# Changing a minibinder against a Haloarculaceae STAS/SEC14 protein

The target was a STAS/SEC14 domain-containing protein from Haloarculaceae, possibly a single domain of it.

Target sequence: MSAETIEDATNYTIEWDDDIEAIVFTWDEYVSGQTFRDACEALLDAIKRKNASKALTDTRSVNAHDAEDQEWLRNDWMPRALDVGLEYSAIVHPDSVIAEMDVESMMDGADPSGAAPFLTSDVAEARQWLGDQ

Starting minibinder, 72 residues: PPSPRERKRELRGLWWVEAYLFINELAAAQEEGEHGEEEIEELKEDFRDFMEWYRREWREIEEEEAAEAAAQ

The two are predicted to dock like this:
């Protein structure tokens, strides 16, 4: 009830959840190249507009990104995203990911900072976790 | 040169991006069924290597912070 639609594009949706003070980004279709980069820039702009420190990315509908987009994300987008004040991240993924992998155990052992992204297949669980941060 | 605080922030960002990318690659490989099993193992090995690197980098920064504090 407290969600505001910031942008509703063909390929992605960006909402502001006022109750938990988080940006909620949902991929609606696979994108690549400039379309992917434009979506990521829209996410950054939304984070800036709301001065958000929390973000949820729902990636259940998206296949792996191609190598050029991954490199851009690592080398161009991510450094700029850090400068806008983001502190907590949740990732909503398909059920199959956790059921076949001990992903949580893999991540616990390597996060000395305590700021690992929260991984779940349940969007309500991700919102709850972000609300608790 | 970046400060320890800036380097720690950069490492946290890398953690988020690498975790996001790993999850997407893993999901895509699982959709390939038995054809994706070798890729899944490669992805897990690569992510474990990243984790080991991340942990070592974080410790080095903490050692620098401790040395700076001791010099003050």
């Amino acid at each position: 009830m407290s969600a505001e639609t910031i942008e509703d594009a063909t390929n992605y949706t960006i909402e502001w959840d006022d109750d938990i003070e988080a940006i909620v980004f949902t991929w609606d279709e696979y994108v690549s190249g400039q379309t992917f980069r434009d979506a990521c820039e829209a996410l950054l702009d939304a984070i800036k507009r709301k001065n958000a420190s929390k973000a949820l990315t729902d990636t259940r509908s998206v296949n792996a990104h191609d190598a050029e987009d991954q490199e851009w994300l690592r080398n161009d987008w991510m450094p700029r995203a850090l400068d806008v004040g983001l502190e907590y991240s949740a990732i909503v993924h398909p059920d199959s990911v956790i059921a076949e992998m001990d992903v949580e155990s893999m991540m616990d052992g390597a996060d000395p900072s305590g700021a690992a992204p929260f991984l779940t297949s349940d969007v309500a669980e991700a919102r709850q976790w972000l609300g608790d941060q | 040169p970046p400060s320890p605080r800036e380097r720690k922030r950069e490492l946290r960002g890398l953690w988020w991006v690498e975790a996001y990318l790993f999850i997407n690659e893993l999901a895509a490989a699982q959709e390939e069924g038995e054809h994706g099993e070798e890729e899944i193992e490669e992805l897990k090995e690569d992510f474990r290597d990243f984790m080991e690197w991340y942990r070592r980098e974080w410790r080095e920064i903490e050692e620098e912070e401790a040395a700076e504090a001791a010099a003050q």

The site combined target strands bearing Trp27, Thr57 and Ile91, a helix bearing Gln70, Leu73, Arg74 and Met78, and neighbouring loops and helices. The binder's first helix made most of the contacts, while its second met the target around Met106 to Ser113. Every structure and binding outcome here came from computation, and nothing was measured.

Each trial changed the best binder so far, called the parent sequence. Changes were carried forward only when they improved on it.

## Trial 1

Binder tyrosine 20 was changed to alanine and phenylalanine 47 to methionine. Tyr20 had hydrogen-bonded to target Trp27 and His65 and lain against Thr57, Thr59 and Leu73; Phe47 had touched target Met106 and Met107.

The pair was predicted to be damaging. Met47 kept both partners, but Ala20 only grazed target Ile91, suggesting that losing the tyrosine was the main cost.

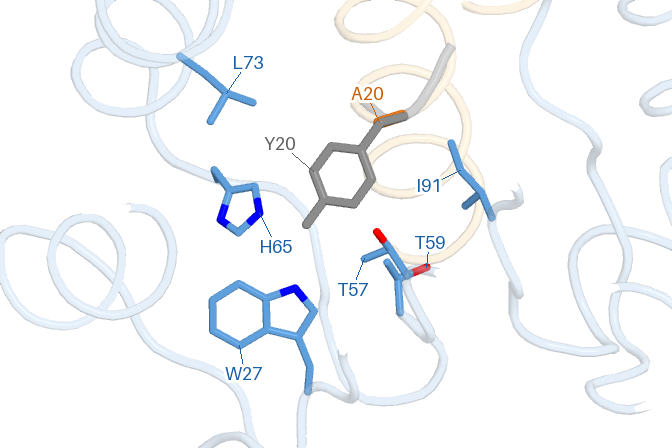
Tyrosine 20 (gray) to alanine (orange), with target residues including Trp27, His65 and Ile91 in blue. Dashes in these pictures mark polar contacts in a single prediction; the text follows the consensus of the predictions, so the two can differ.

## Trial 2

Binder asparagine 24, which had hydrogen-bonded to target Thr59, was changed to aspartate.

This was predicted to be tolerated, without gain. Asp24 bonded instead to the target backbone at Asn63, Ala64 and His65. Carboxylates suit backbone amides, so one polar arrangement probably replaced another of similar value.

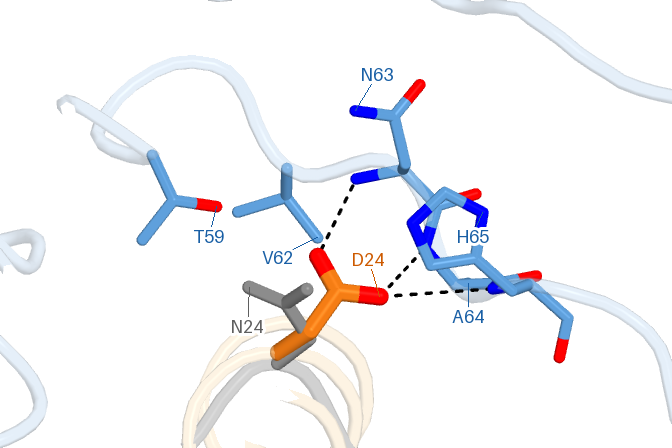
Asparagine 24 to aspartate, with target Thr59 and Val62 through His65.

## Trial 3

Binder arginine 12 was changed to lysine and alanine 27 to phenylalanine. Arg12 had rested on target Ser113 and Ala115, while Ala27 had scarcely reached target Pro94 and Val97.

Predicted binding was essentially unchanged. Lys12 retained Ala115, and Phe27 met target Val62, Asn63 and Pro94. Small losses, including a hydrogen bond from binder Gln30, may have offset the added packing.

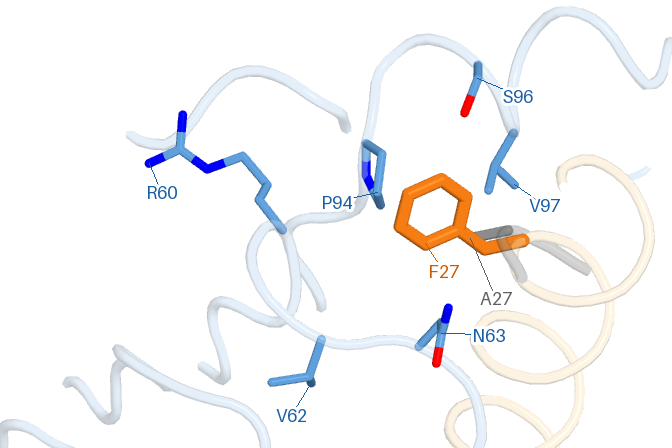
Alanine 27 to phenylalanine, with target Val62, Asn63 and Pro94.

## Trial 4

The binder changes were tyrosine 20 to arginine, isoleucine 40 to leucine and methionine 51 to lysine. Tyr20 had bonded to target Trp27 and His65, Ile40 had lacked a steady partner, and Met51 had touched target Met107 and Ala110.

The variant was a far poorer predicted binder and could not be placed reliably on the target. Burying new positive charges was a plausible cause, but no contacts were available to support it.

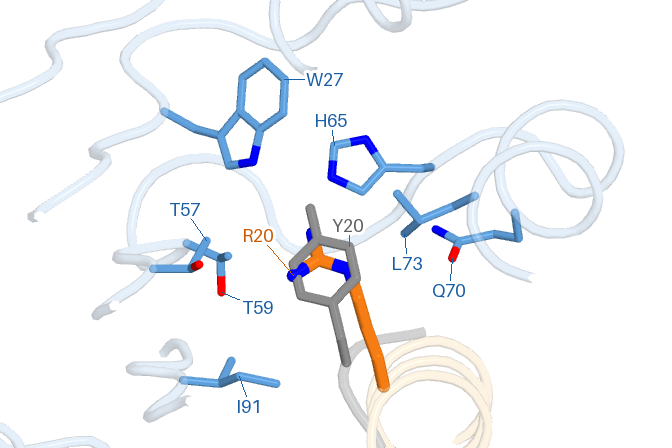
Tyrosine 20 to arginine, with target Trp27, His65 and Leu73.

## Trial 5

Binder lysine 44, marginally in contact with target Met101 and Met106, was changed to isoleucine.

The result was about level with the parent sequence by the score. Ile44 only brushed Met106, probably burying too little surface to benefit from being hydrophobic.

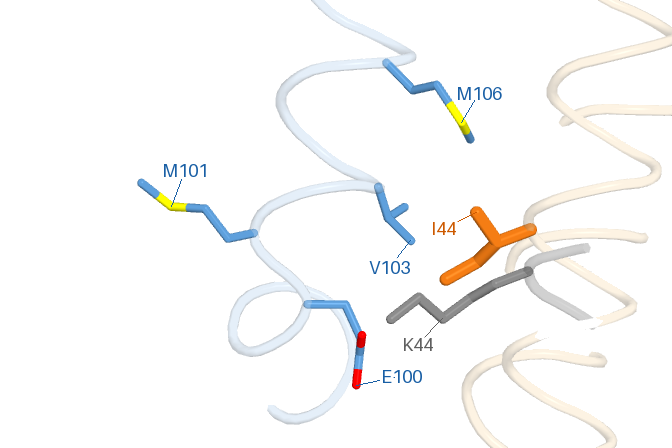
Lysine 44 to isoleucine, with target Met101 and Met106.

## Trial 6

Binder tyrosine 20 was changed to glutamine, alanine 27 to phenylalanine and phenylalanine 47 to isoleucine. On the target, the tyrosine had bonded to Trp27 and His65, the alanine had skimmed Pro94 and Val97, and the phenylalanine had touched Met106 and Met107.

Together these were predicted to impair binding. The binder shifted, with Gln20 against target Ile91, Phe27 against Pro94 and Ile47 still on both methionines. Glutamine reproduced neither of the tyrosine's hydrogen bonds, the likeliest source of harm.

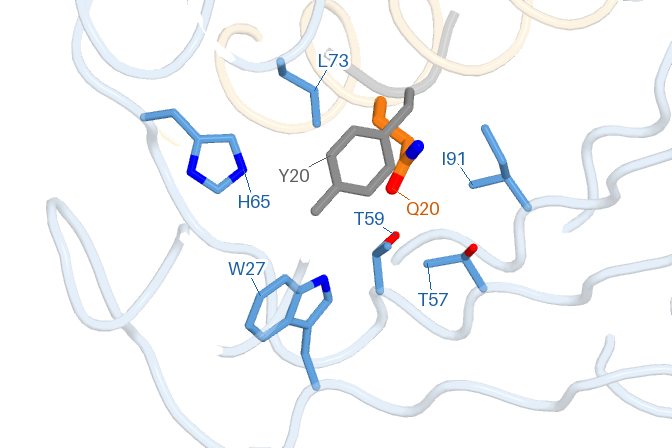
Tyrosine 20 to glutamine, with target Trp27, His65 and Ile91.

## Trial 7

Binder arginine 12 was changed to glutamate, tyrosine 20 to glutamine and glutamate 31 to aspartate. Their respective target partners had included Ser113 and Ala115, Trp27 and His65, and, faintly, Asn63.

This combination was far inferior by the score. Gln20 again met only target Ile91, Glu12 kept Ala115, and Asp31 remained peripheral. Binder Trp16 also lost contacts with target Leu86 and Glu87. Reversing the charge at position 12 may have compounded the tyrosine's loss.

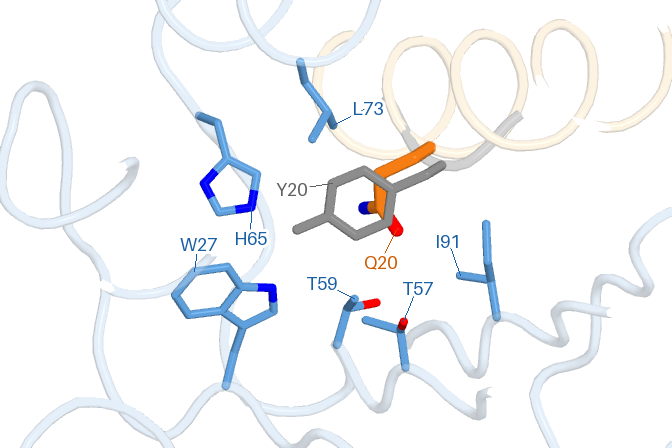
Tyrosine 20 to glutamine, with target Trp27, Thr57, His65 and Ile91.

## Trial 8

Binder leucine 21 was changed to phenylalanine and tyrosine 54 to phenylalanine. Leu21 had lain against target Gln70, Leu73 and Arg74; Tyr54 had touched target Pro112 and hydrogen-bonded to Ser113.

The pair was predicted to be advantageous and entered the parent sequence. Phe21 kept the leucine's partners, whereas Phe54 had no persistent contact. The larger side chain at 21 may have covered the target helix better, although neither change was tested alone.

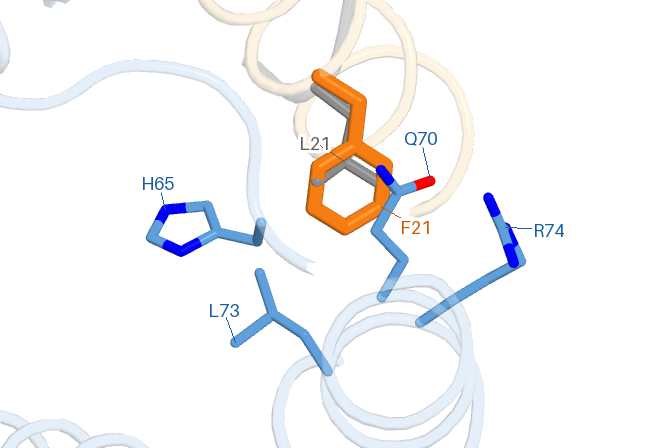
Leucine 21 to phenylalanine, with target Gln70, Leu73 and Arg74.

## Trial 9

Binder arginine 48, which had only grazed target Glu104 in the new parent sequence, was changed to phenylalanine.

The variant was a comparable predicted binder. Phe48 settled against target Met106, a chemically suitable partner, but the contact was perhaps too peripheral to matter.

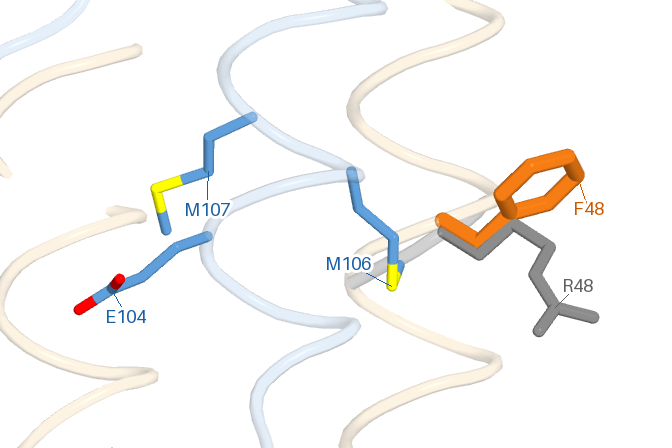
Arginine 48 to phenylalanine, with target Glu104, Met106 and Met107.

## Trial 10

Binder valine 17 was changed to serine, phenylalanine 21 to aspartate and leucine 26 to valine. Val17 had touched target Leu73, Arg74 and Met78; Phe21, target Gln70, Leu73 and Arg74; and Leu26, target Val97 and Glu100.

The set was predicted to be severely damaging. Ser17 retained only Arg74 and Val26 only Val97, while Asp21 touched Gln70 and formed a salt bridge with Arg74. That bridge apparently could not repay the lost hydrophobic packing on Leu73 and Met78.

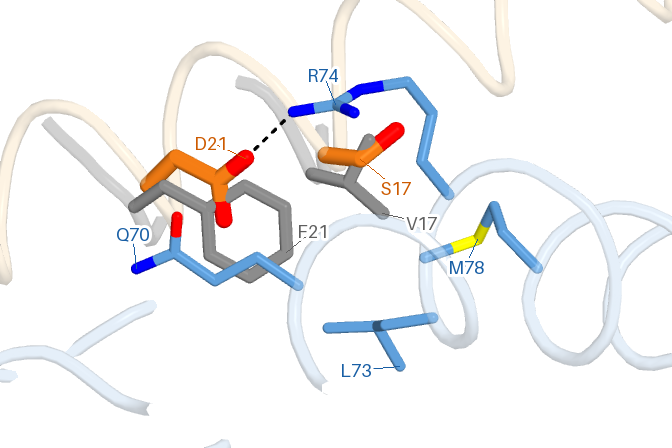
Phenylalanine 21 to aspartate and valine 17 to serine, with target Gln70, Leu73, Arg74 and Met78.

## Trial 11

Binder alanine 27 was changed to arginine and glutamate 62 to isoleucine. The alanine had lightly touched target Asn63 and Val97, and the glutamate had made no lasting contact.

These changes gave a poorer predicted binder. Arg27 bonded to the target backbone at Arg60 and Val62 and met Pro94 and Val97, while binder Ile62 stayed uninvolved. Binder Trp15, Val17 and Leu26 lost contacts, so accommodating the arginine may have disturbed packing along the helix.

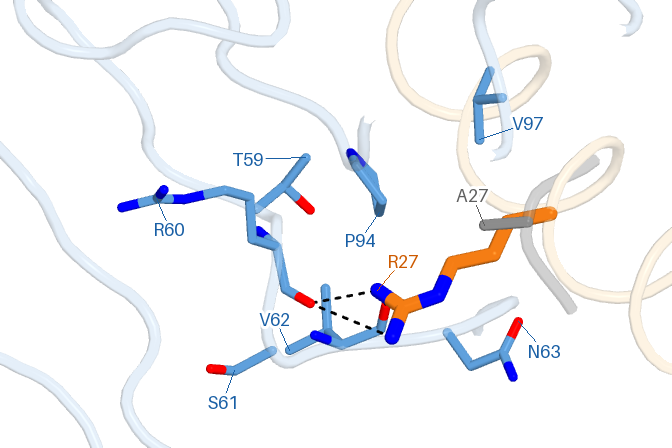
Alanine 27 to arginine, with target Arg60, Val62, Pro94 and Val97.

## Trial 12

Binder glutamate 18, which had formed a salt bridge with target Arg74, was changed to alanine.

The change was predicted to be tolerated. Ala18 had no steady partner, implying that the bridge contributed little, as is common where water competes for the charges.

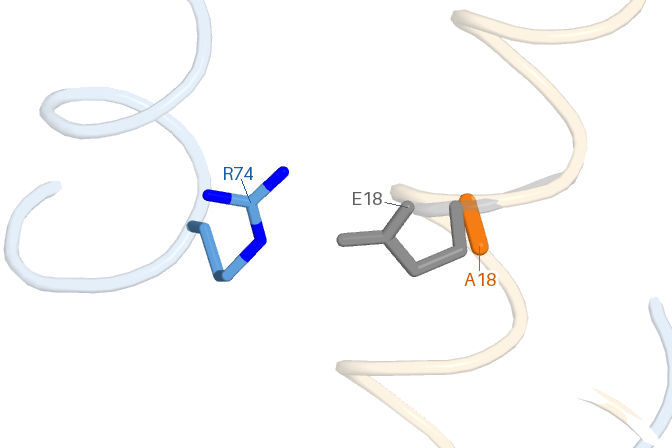
Glutamate 18 to alanine, with target Arg74.

## Trial 13

Binder valine 17 was changed to alanine, tyrosine 20 to phenylalanine and phenylalanine 21 to alanine. All three had touched target Leu73, with Val17 and Phe21 also covering target Arg74, and Tyr20 bonding to target Trp27 and His65.

This was predicted to impair binding greatly, and no trustworthy arrangement of the complex emerged. Removing the hydroxyl while shrinking two hydrophobic neighbours probably undermined the interface's centre, though their shares could not be separated.

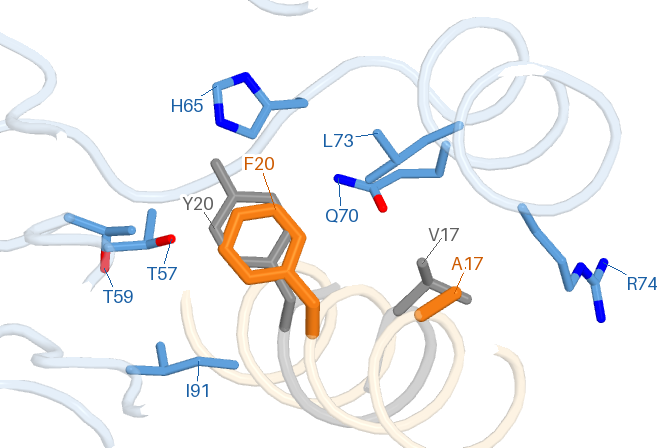
Tyrosine 20 to phenylalanine and valine 17 to alanine, with target His65, Leu73 and Arg74.

## Trial 14

Binder isoleucine 23, which had nestled against target His93, Met101 and Leu119, was changed to tyrosine.

The variant was inferior by the score. Tyr23 touched target His93, Val97, Val103 and Leu119, but binder Asn24 and Gln30 lost hydrogen bonds to target Thr59 and Ser96. The ring was probably too bulky to fit without displacing its neighbours.

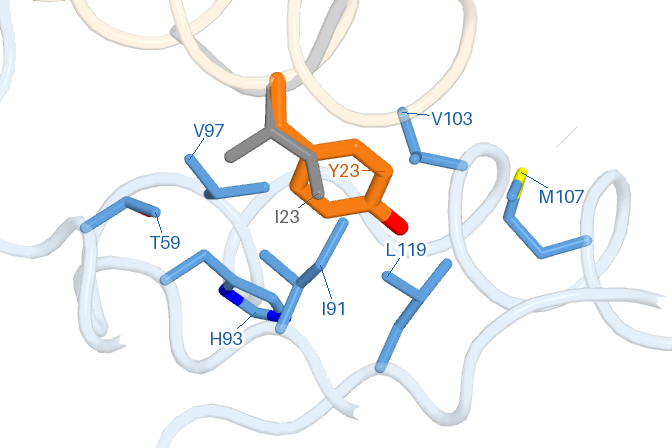
Isoleucine 23 to tyrosine, with target His93, Val97, Val103 and Leu119.

## Trial 15

Binder isoleucine 23, again starting against target His93, Met101 and Leu119, was changed to valine.

Predicted binding hardly moved. Val23 touched target His93 and Val97, suggesting that a compact, branched side chain sufficed here.

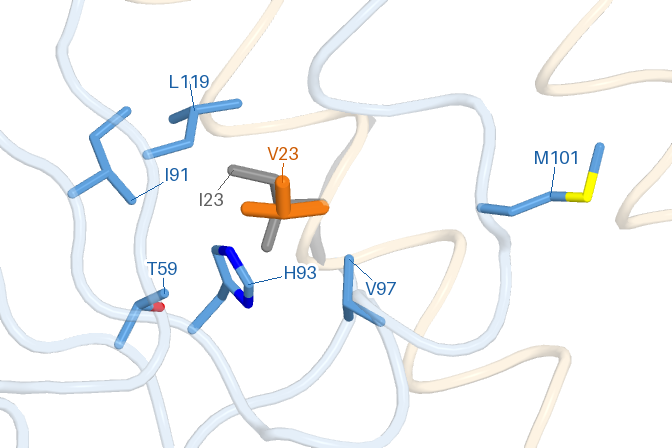
Isoleucine 23 to valine, with target His93, Val97, Met101 and Leu119.

## Trial 16

Binder glutamate 25 was changed to aspartate. It had rested on target Ala64 and hydrogen-bonded to Gln70.

The change was predicted to improve binding and was carried forward. Asp25 only skimmed target Ala64, His65 and Gln70, while binder Phe21 gained contact with His65. The shorter side chain may have let its neighbours settle, but its own contacts did not explain the gain.

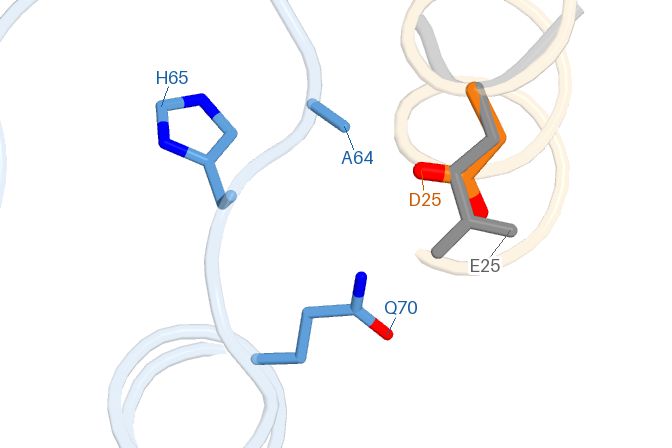
Glutamate 25 to aspartate, with target Ala64, His65 and Gln70.

## Trial 17

Binder phenylalanine 21 was changed to asparagine, glutamine 30 to isoleucine and lysine 44 to arginine. Phe21 had covered target His65, Gln70, Leu73 and Arg74. Gln30 had bonded to target Ser96 and touched Val97, and Lys44 had formed a salt bridge with target Glu100.

The result was superior by the score and became the parent sequence. Asn21 touched Gln70, Ile30 lay against Ser96, Val97 and Glu100, and Arg44 bonded to the Glu100 backbone. Binder Asn24 also gained a hydrogen bond to the backbone of target Asn63. These interactions may have outweighed losing the ring, but no single change could be credited.

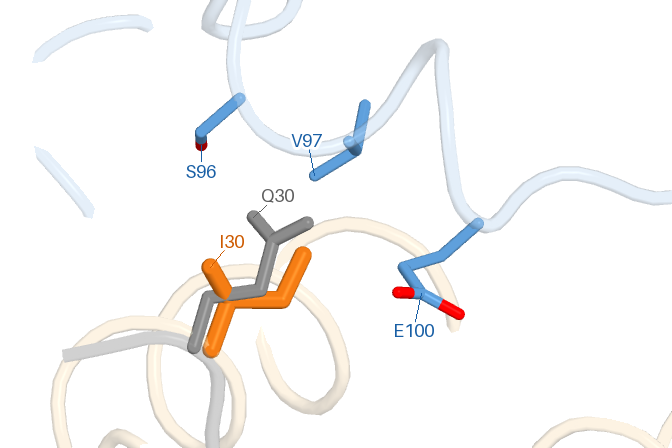
Glutamine 30 to isoleucine, with target Ser96, Val97 and Glu100.

## Trial 18

Binder tryptophan 15 was changed to glycine and tryptophan 16 to phenylalanine. Trp15 had lain along target Ala115 to Pro117. Trp16 had touched target Met78, Leu82, Leu86 to Ser89 and Pro117, and bonded to the Ala115 backbone.

The pair was predicted to be tolerated, with no advantage. Gly15 scarcely reached Pro117, while Phe16 met target Thr57, Met78, Ser89 and Ile91. This repacking, with a new salt bridge from binder Arg9 to target Glu87, may have compensated for the lost bulk.

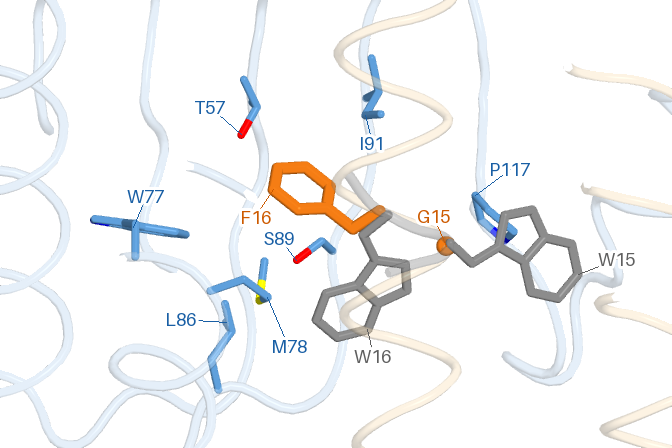
Tryptophan 16 to phenylalanine and tryptophan 15 to glycine, with target Met78, Ser89, Ile91 and Pro117.

## Trial 19

Binder alanine 28, just within reach of target Val62 and Ala64, was changed to tyrosine.

The variant was neither a better nor a poorer predicted binder. Tyr28 gained contact with Ala64 as binder Asn24 lost it, apparently an even exchange.

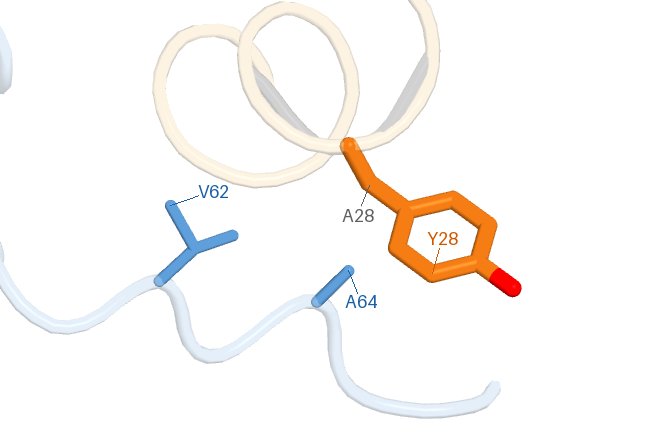
Alanine 28 to tyrosine, with target Val62 and Ala64.

## What the target wanted from a binder

The best design came from trial 17 and was a far better predicted binder than the start, with a confidently modelled interface. It differed by carrying Asn21, Asp25, Ile30, Arg44 and Phe54.

Final sequence: PPSPRERKRELRGLWWVEAYNFINDLAAAIEEGEHGEEEIEELREDFRDFMEWFRREWREIEEEEAAEAAAQ

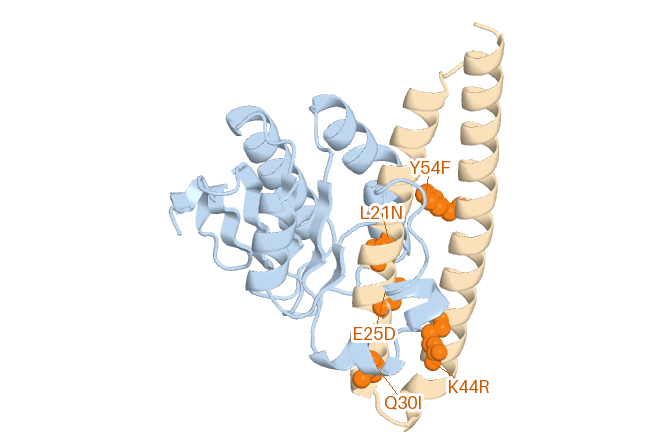
The final complex, with the target pale blue, the binder pale orange and side chains differing from the start as orange spheres.

The predictions favored an interface carried by the binder's first helix, with Tyr20 offering a ring for packing and a hydroxyl for target Trp27 and His65. Every variant lacking it fared worse, although each included other changes. Hydrophobic Val17 against target Leu73 and Met78 appeared useful, with the same caveat. Position 23 suited isoleucine or valine beside target His93, and position 16 accepted either tryptophan or phenylalanine near target Met78.

Beside the target's Thr59 to His65 loop, the predictions favored short polar binder residues: asparagine or aspartate at 24, and aspartate over glutamate at 25. Position 21 accommodated leucine, phenylalanine or, alongside Ile30 and Arg44, asparagine. Binder Trp15 and the Glu18 salt bridge appeared dispensable, and extra rings at 27, 28 or 48 brought no predicted gain.

The predictions argued against replacing binder Tyr20, crowding position 23 with tyrosine, stripping hydrophobic bulk from 17 and 21 together and, less certainly, placing arginine at 27.